Side-chain replacements in a minibinder for a DUF3833 protein

A phenylalanine on a loop of the target, a DUF3833 domain-containing protein from Pseudomonadota, meets side chains from three helices of an 86-residue minibinder. The binder's N-terminal loop lies along the target's strands.

Target sequence: MKLNQFKNTEPKFYLEEYFAGKCTAWGVLETFGGSITKQFVVEISGKLDGKELILEEEFKYKDGGVDHRKWYIIKKGEDRYDGSAEGVIGKASGSVCGQAFHWCYKFRLKVGNRHITVKFNDWMFLQTDNVLINRATISKFGIVVGRLWVFYKKH

Starting binder: MSFFDDLFGSKDYRDLVRYLASEMLSELFAYMSSVSADDIDDDDFDLFLAVLEVAEENFSSSSEESRFYLSELRSMADYFERKMRQ

The two are predicted to dock like this:
Amino acid sequence: MKLNQFKNTEPKFYLEEYFAGKCTAWGVLETFGGSITKQFVVEISGKLDGKELILEEEFKYKDGGVDHRKWYIIKKGEDRYDGSAEGVIGKASGSVCGQAFHWCYKFRLKVGNRHITVKFNDWMFLQTDNVLINRATISKFGIVVGRLWVFYKKH
Amino acid sequence: MSFFDDLFGSKDYRDLVRYLASEMLSELFAYMSSVSADDIDDDDFDLFLAVLEVAEENFSSSSEESRFYLSELRSMADYFERKMRQ
Repeated sequence: MKLNQFKNTEPKFYLEEYFAGKCTAWGVLETFGGSITKQFVVEISGKLDGKELILEEEFKYKDGGVDHRKWYIIKKGEDRYDGSAEGVIGKASGSVCGQAFHWCYKFRLKVGNRHITVKFNDWMFLQTDNVLINRATISKFGIVVGRLWVFYKKH
Repeated sequence: MSFFDDLFGSKDYRDLVRYLASEMLSELFAYMSSVSADDIDDDDFDLFLAVLEVAEENFSSSSEESRFYLSELRSMADYFERKMRQ
């Protein structure tokens, strides 16, 4: 799947336009072997200051656990974004085209008492009615080891 | 606890190794052929070695094609180990 196939599609998606303010997301994580390992709801608050978008994420898991995550996202030109968060190695880099957004990043993942570096390949597709569909794949050595499905609704 | 703690649920490092070792050898070979010895860290190399060892057991009596990829992957492992020891 290539980003440019979404040229001239609607609605046009820009991260700062969607994420400034508040949204709620619902997500599931599928691991290798097809098991669902996490189900969660996220409350997301975005603040935009010039070209910098800061997202505060509050996770509540189906099993009762909680977590907090923060993204720092910088708009680079008209269509491009760089981002960082705890655990991201280097930076996430990507672009929008029509309704779509695509970026990749490397992430240092703890597995038991060890760490490995995995690659996230992250796609978002803006829909009507402020619904955003997010699909990420997680890979190691070019092999998919997990899939993340997230649906967002802007307040 | 972070979203990424227990990402694989009850599956552990050995389950990951077995899963990676059961996938197509040609894809693993293509990926590892694209990696510079300067860009692989010790943790990733240890995982690669563990995966290769299990793959060698899984495919030891397999097709000539599988034996070719295993031989090439083992050669890469030996090369990376020498470069990382410097």

All structures and binding effects here are model predictions, and experiments might show otherwise. Each trial alters the reference, the best binder so far, and is judged against it.

Trial 1. Two loop residues change, S to E at position 10 and D to L at position 41. S10 has no lasting contact, and D41 grazes target T117. The variant ranks better and becomes the reference. Neither new side chain adds a contact, although binder D43 switches its salt bridge from target R108 to R114. The contacts offer no clear explanation.

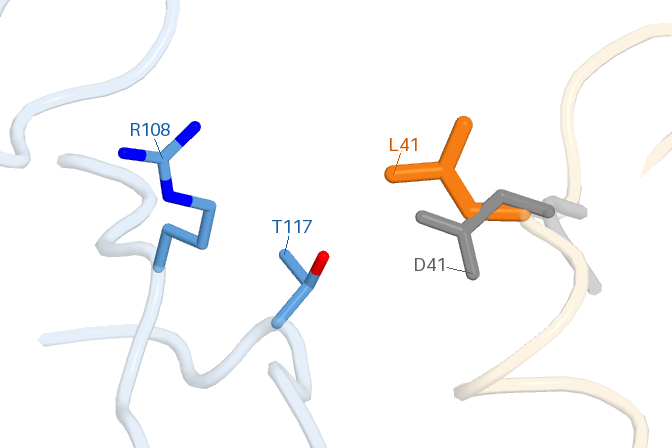
D to L at position 41, with the old side chain gray, the new one orange, and target R108 and T117 blue. In every panel, a dashed line is a polar contact in that particular model; only those that persist from model to model count as bonds in the text.

Trial 2. The replacements are D to G at position 6 and I to M at position 40, both in loops. D6 brushes target K38, while I40 has no regular partner. The pair is predicted to be neutral and is not kept. Neither new residue engages the target, which suggests that little depends on these side chains here.

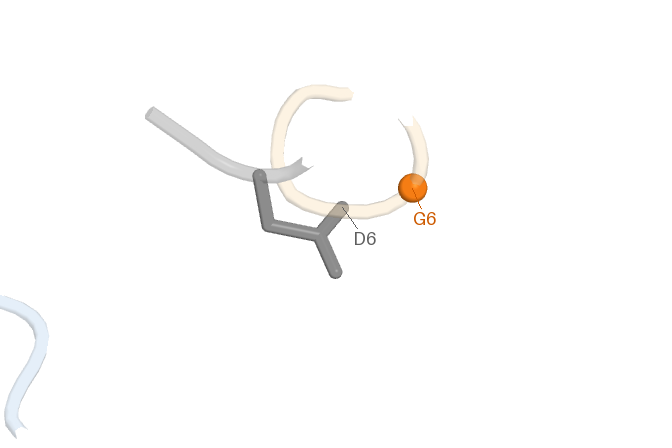
D to G at position 6, with the old binder laid onto the new pose.

Trial 3. G to P at position 9 accompanies V to L at position 51. The loop glycine lightly touches target T37, as the helix 3 valine does target F141. Predicted affinity falls sharply. The model cannot place this binder reliably, so contacts give no explanation; proline may restrict the loop, or leucine may crowd the helices.

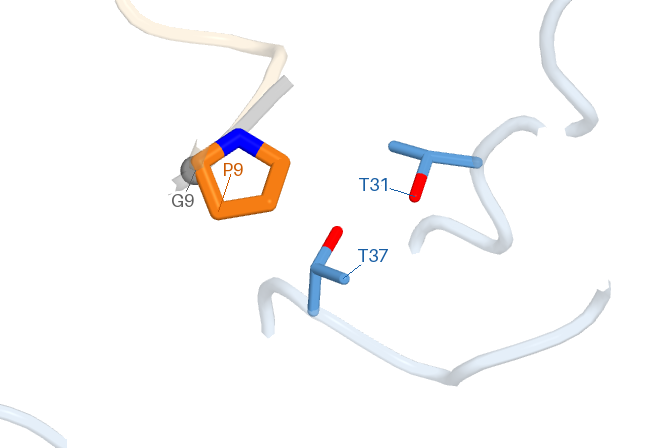
G to P at position 9, near target T31 and T37.

Trial 4. S to A at position 2 joins D to G at position 6 in the N-terminal loop. S2 skims target Y61 and D67, and D6 skims K38. The ranking hardly moves, and the reference stands. The backbones of binder A2 and M1 form hydrogen bonds to target Y105 and D122, respectively, but binder L7 loses its hold on L29, T37 and L109, perhaps cancelling the gain.

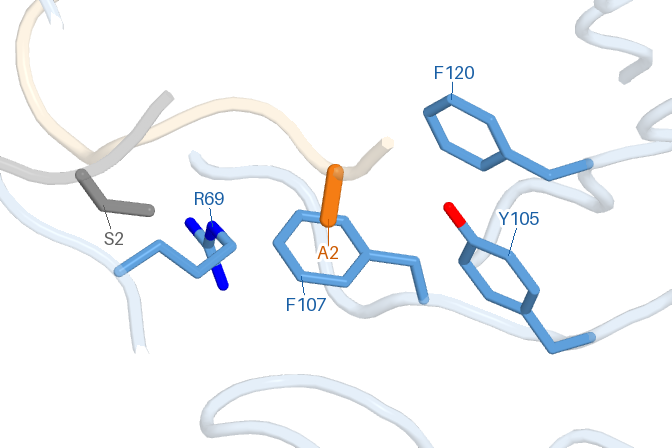
S to A at position 2, with the old binder overlaid on the new pose near target R69, Y105, F107 and F120.

Trial 5. This trial makes D to N at position 6 and Y to F at position 19. D6 grazes target K38; Y19, in helix 1, rests against target F32 and V145 and hydrogen-bonds to the V144 backbone. The replacements are predicted to be harmless, but are not carried forward. N6 brushes target V66, and the new phenylalanine retains both packing partners, so the ring probably matters more than the hydroxyl.

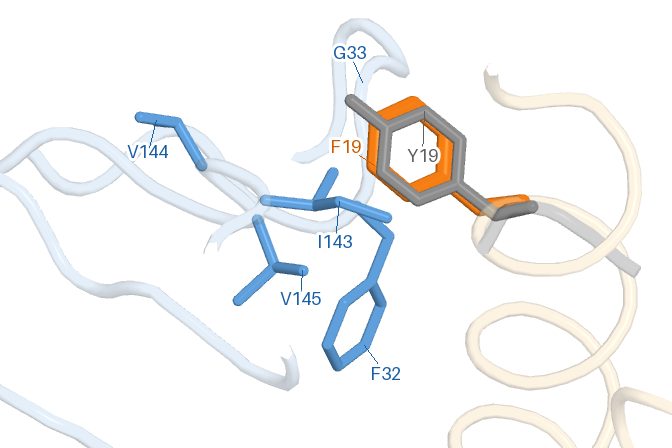
Y to F at position 19, beside target F32, V144 and V145.

Trial 6. S to A at position 2 returns with F to P at position 4. S2 lies at the edge of target Y61 and D67, and F4 sits against R69, F107 and F120. Predicted affinity rises, making this the reference. A2 meets target F59, and P4 nestles among L29, K38, F40 and Y61. Binder F3 takes over the former partners of F4, while M1 reaches target I73. Proline may stabilize this shifted arrangement, though it is not tested alone.

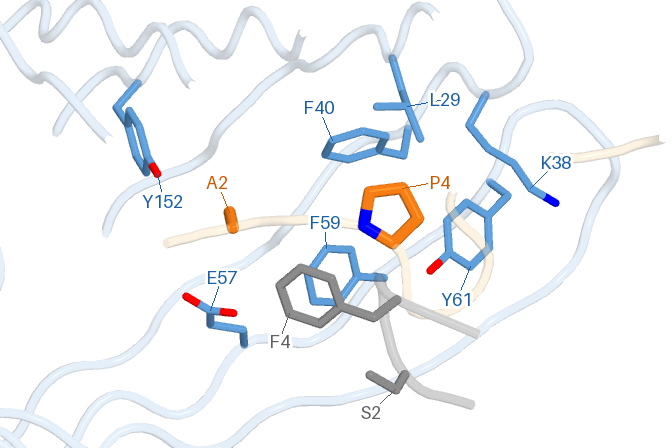
F to P at position 4 and S to A at position 2, with the old binder overlaid on the new pose near target L29, K38, F40, F59 and Y61.

Trial 7. The loop receives D to G at position 5 and F to I at position 8. D5 forms a salt bridge with target R69 near the like-charged D67, and F8 contacts target F32, L109, V111 and V145. The design ranks worse. G5 makes a backbone hydrogen bond to target Y61, and I8 retains only L109. Either the lost charge pair or the reduced nonpolar coverage could be responsible.

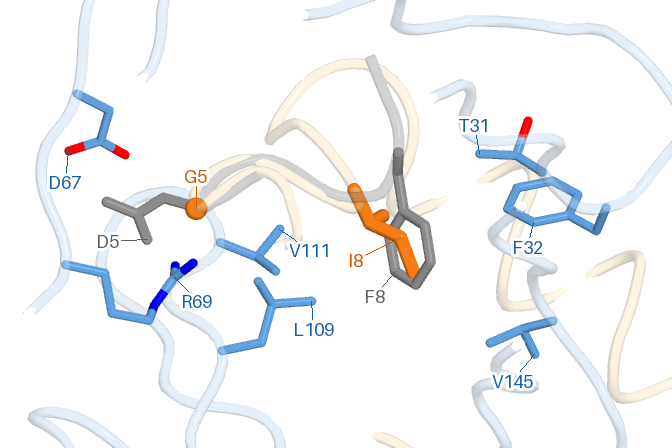
F to I at position 8 and D to G at position 5, with target F32, D67, R69, L109, V111 and V145.

Trial 8. F to I at position 8 is now paired with D to E at position 12. F8 occupies the same nonpolar patch, and loop residue D12 just reaches target V111. The result ranks far worse. I8 touches V111 and shares a backbone hydrogen bond with target G112, while E12 grazes F32. Both isoleucine variants suggest that a branched chain cannot span the patch as a ring does.

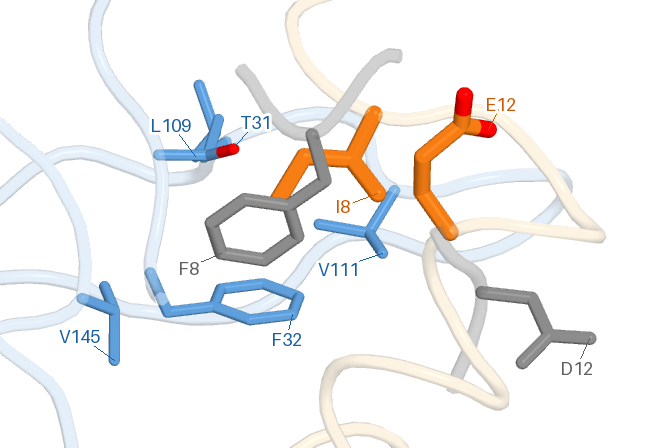
F to I at position 8 and D to E at position 12, with target F32, L109, V111 and V145.

Trial 9. Helix 1 takes Y to M at position 13 and D to V at position 15. Y13 leans on target V111 and R114, and D15 on F32. The combination is predicted to be deleterious. Both new residues keep those partners, but binder L16 loses target F32 and V145, so the helix may sit less snugly.

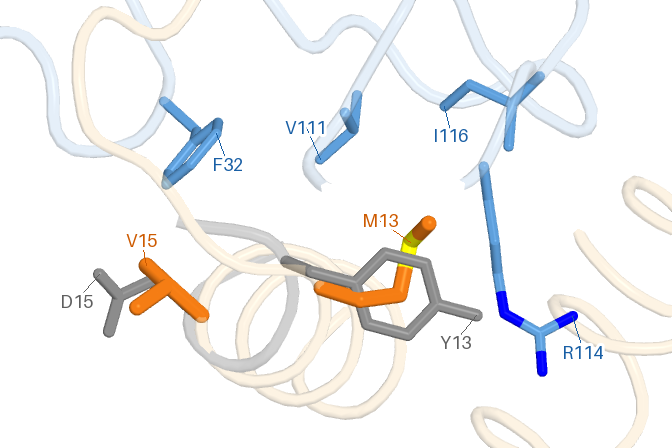
Y to M at position 13 and D to V at position 15, beside target F32, V111 and R114.

Trial 10. E to L at position 23 comes with M to V at position 32. Loop residue E23 contacts target I143, and M32, in helix 2, contacts F141. Predicted affinity falls steeply. L23 still meets I143, but V32 loses touch with the target. Valine is probably too short to reach the ring, and its branching also suits helices poorly.

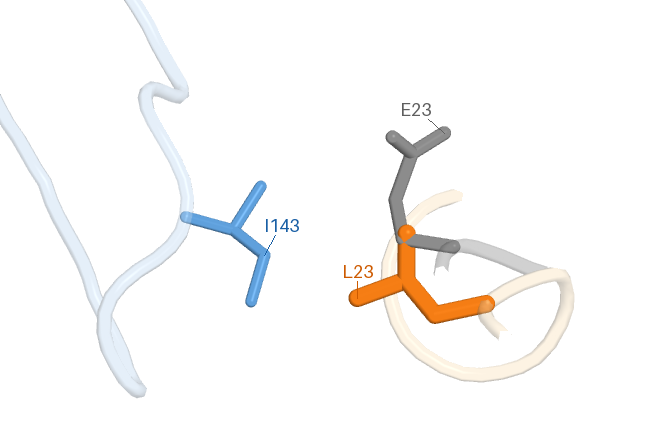
E to L at position 23, beside target I143.

Trial 11. D to G at position 6 is combined with M to V at position 32. In this reference D6 lies against target K38, and M32 against F141. This variant ranks far worse. Neither new residue holds a contact. Valine, shared with trial 10, is the likelier cause, although glycine was tolerated only before the loop rearranged.

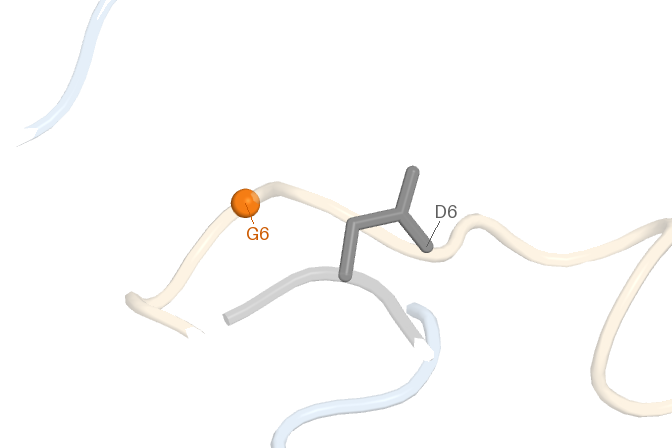
D to G at position 6, with the old binder superimposed on the new pose.

Trial 12. The replacements are F to K at position 8 and L to A at position 20. F8 covers the patch around target L109, while L20, in helix 1, meets target K140, F141 and I143. They are predicted to be very harmful. K8 merely brushes target G112, and A20 scarcely reaches I143. Adding charge at one site and removing bulk at the other probably leaves both surfaces poorly covered.

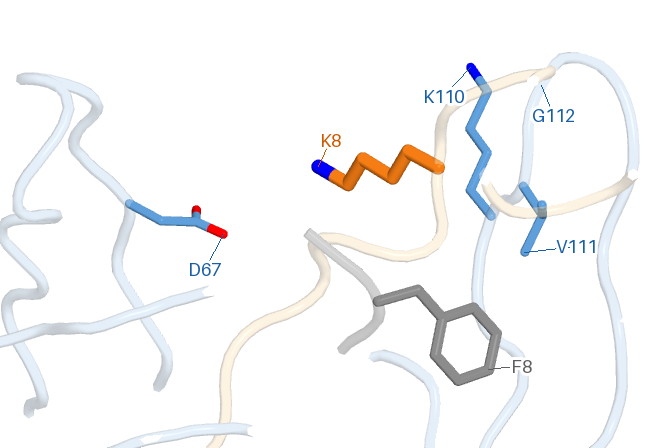
F to K at position 8, with the old binder overlaid on the new pose near target K110, V111 and G112.

Trial 13. A to I at position 2 and L to F at position 16 enlarge two side chains. A2 touches target F59, and L16, in helix 1, touches F32 and V145. Predicted affinity falls. I2 adds target F40, V42, V150 and Y152, and F16 adds I116 and K140. However, binder P4, L7 and F8 each lose contacts, so the extra bulk may displace well-seated neighbors.

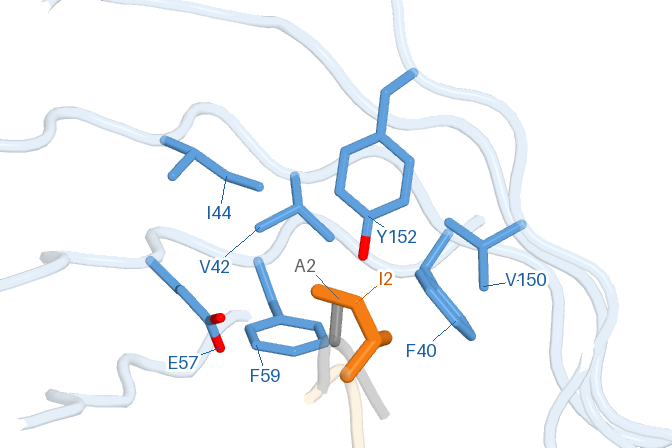
A to I at position 2, among target F40, V42, F59, V150 and Y152.

Trial 14. M to Q at position 32 accompanies V to I at position 51. M32 presses against target F141, which V51 only grazes. The pair is predicted to be strongly deleterious. I51 gains contact with F141, but Q32 makes none, and binder L20 also loses the ring. Glutamine is about as long as methionine, which suggests that position 32 needs nonpolar character as well as reach.

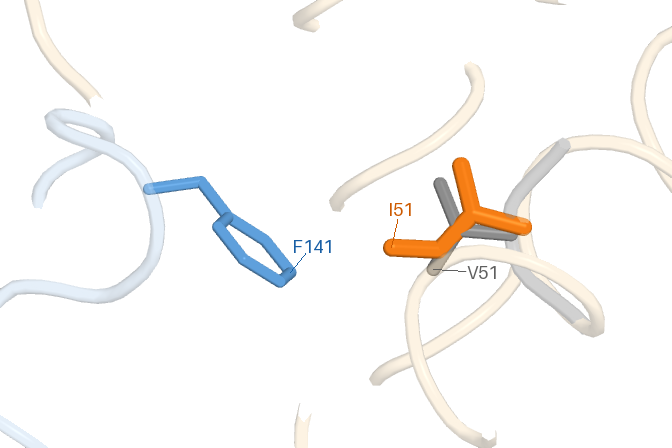
V to I at position 51, beside target F141.

Trial 15. This trial makes F to E at position 3 and Y to F at position 13. F3 lies among target R69, Y105, F107 and F120, its backbone hydrogen-bonded to R69; Y13 contacts V111 and R114. The variant ranks worse. E3 finds no stable partner, and F13 keeps only R114. A carboxylate is probably a poor match for the largely aromatic pocket.

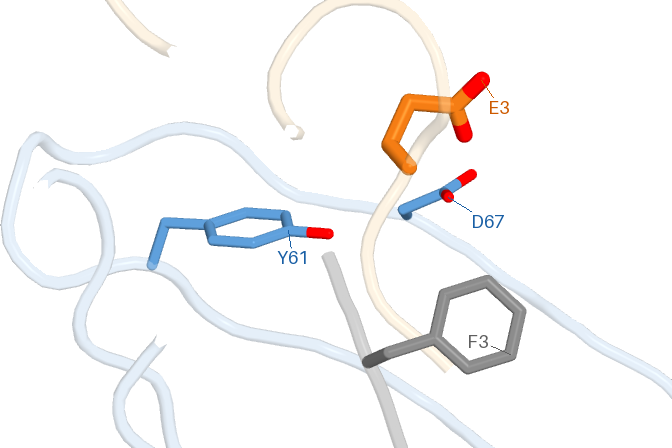
F to E at position 3, with the old binder overlaid on the new pose near target Y61 and D67.

Trial 16. F to G at position 3 is paired with L to K at position 28. F3 fills the aromatic pocket, and L28, in helix 2, rests on target F141. There is a large fall in predicted affinity. G3 retains only the backbone hydrogen bond to target R69, and K28 leaves the interface. Lost nonpolar packing at either site could explain the result.

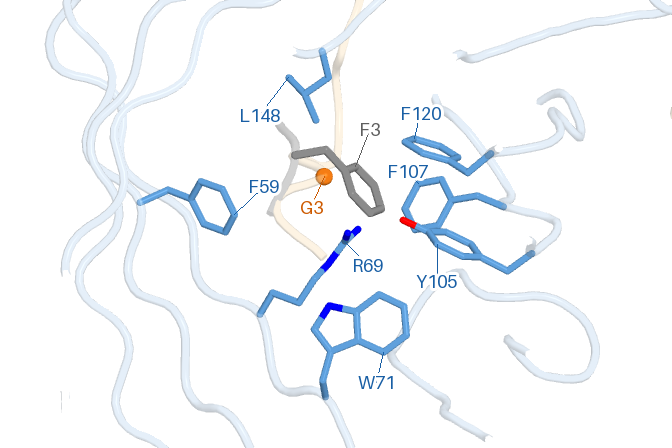
F to G at position 3, with target R69, Y105, F107 and F120.

The best design overall comes from trial 6 and ranks better than the start. It carries S to A at position 2, F to P at position 4, S to E at position 10 and D to L at position 41.

Final binder: MAFPDDLFGEKDYRDLVRYLASEMLSELFAYMSSVSADDILDDDFDLFLAVLEVAEENFSSSSEESRFYLSELRSMADYFERKMRQ

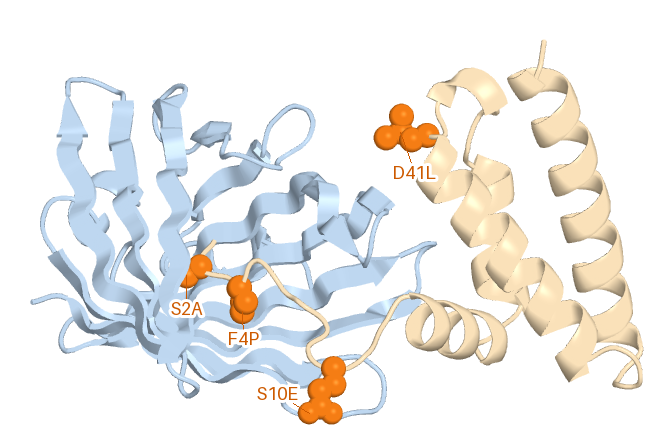
The final complex, with the target pale blue, the binder pale orange and side chains that differ from the start as orange spheres.

The predictions favor a binder that covers the target's nonpolar surfaces with closely fitted side chains. Along the strands, this means a small residue at position 2 together with proline at 4, and phenylalanine at 3, supported by binder M1 and L7. Around target F32 and V145, it means phenylalanine at 8, leucine at 16 and an aromatic ring at 19. Target F141 appears to need nonpolar side chains with enough reach, as in binder L20, L28 and M32. Nearby, binder D43, D44 and D46 make modelled salt bridges to target R114 or K140, though no trial replaces them.

Because replacements come in pairs, these individual preferences remain inferences. The predictions argue against shortening the nonpolar anchors, making them polar or charged, or adding bulk that gains contacts at a neighbor's expense.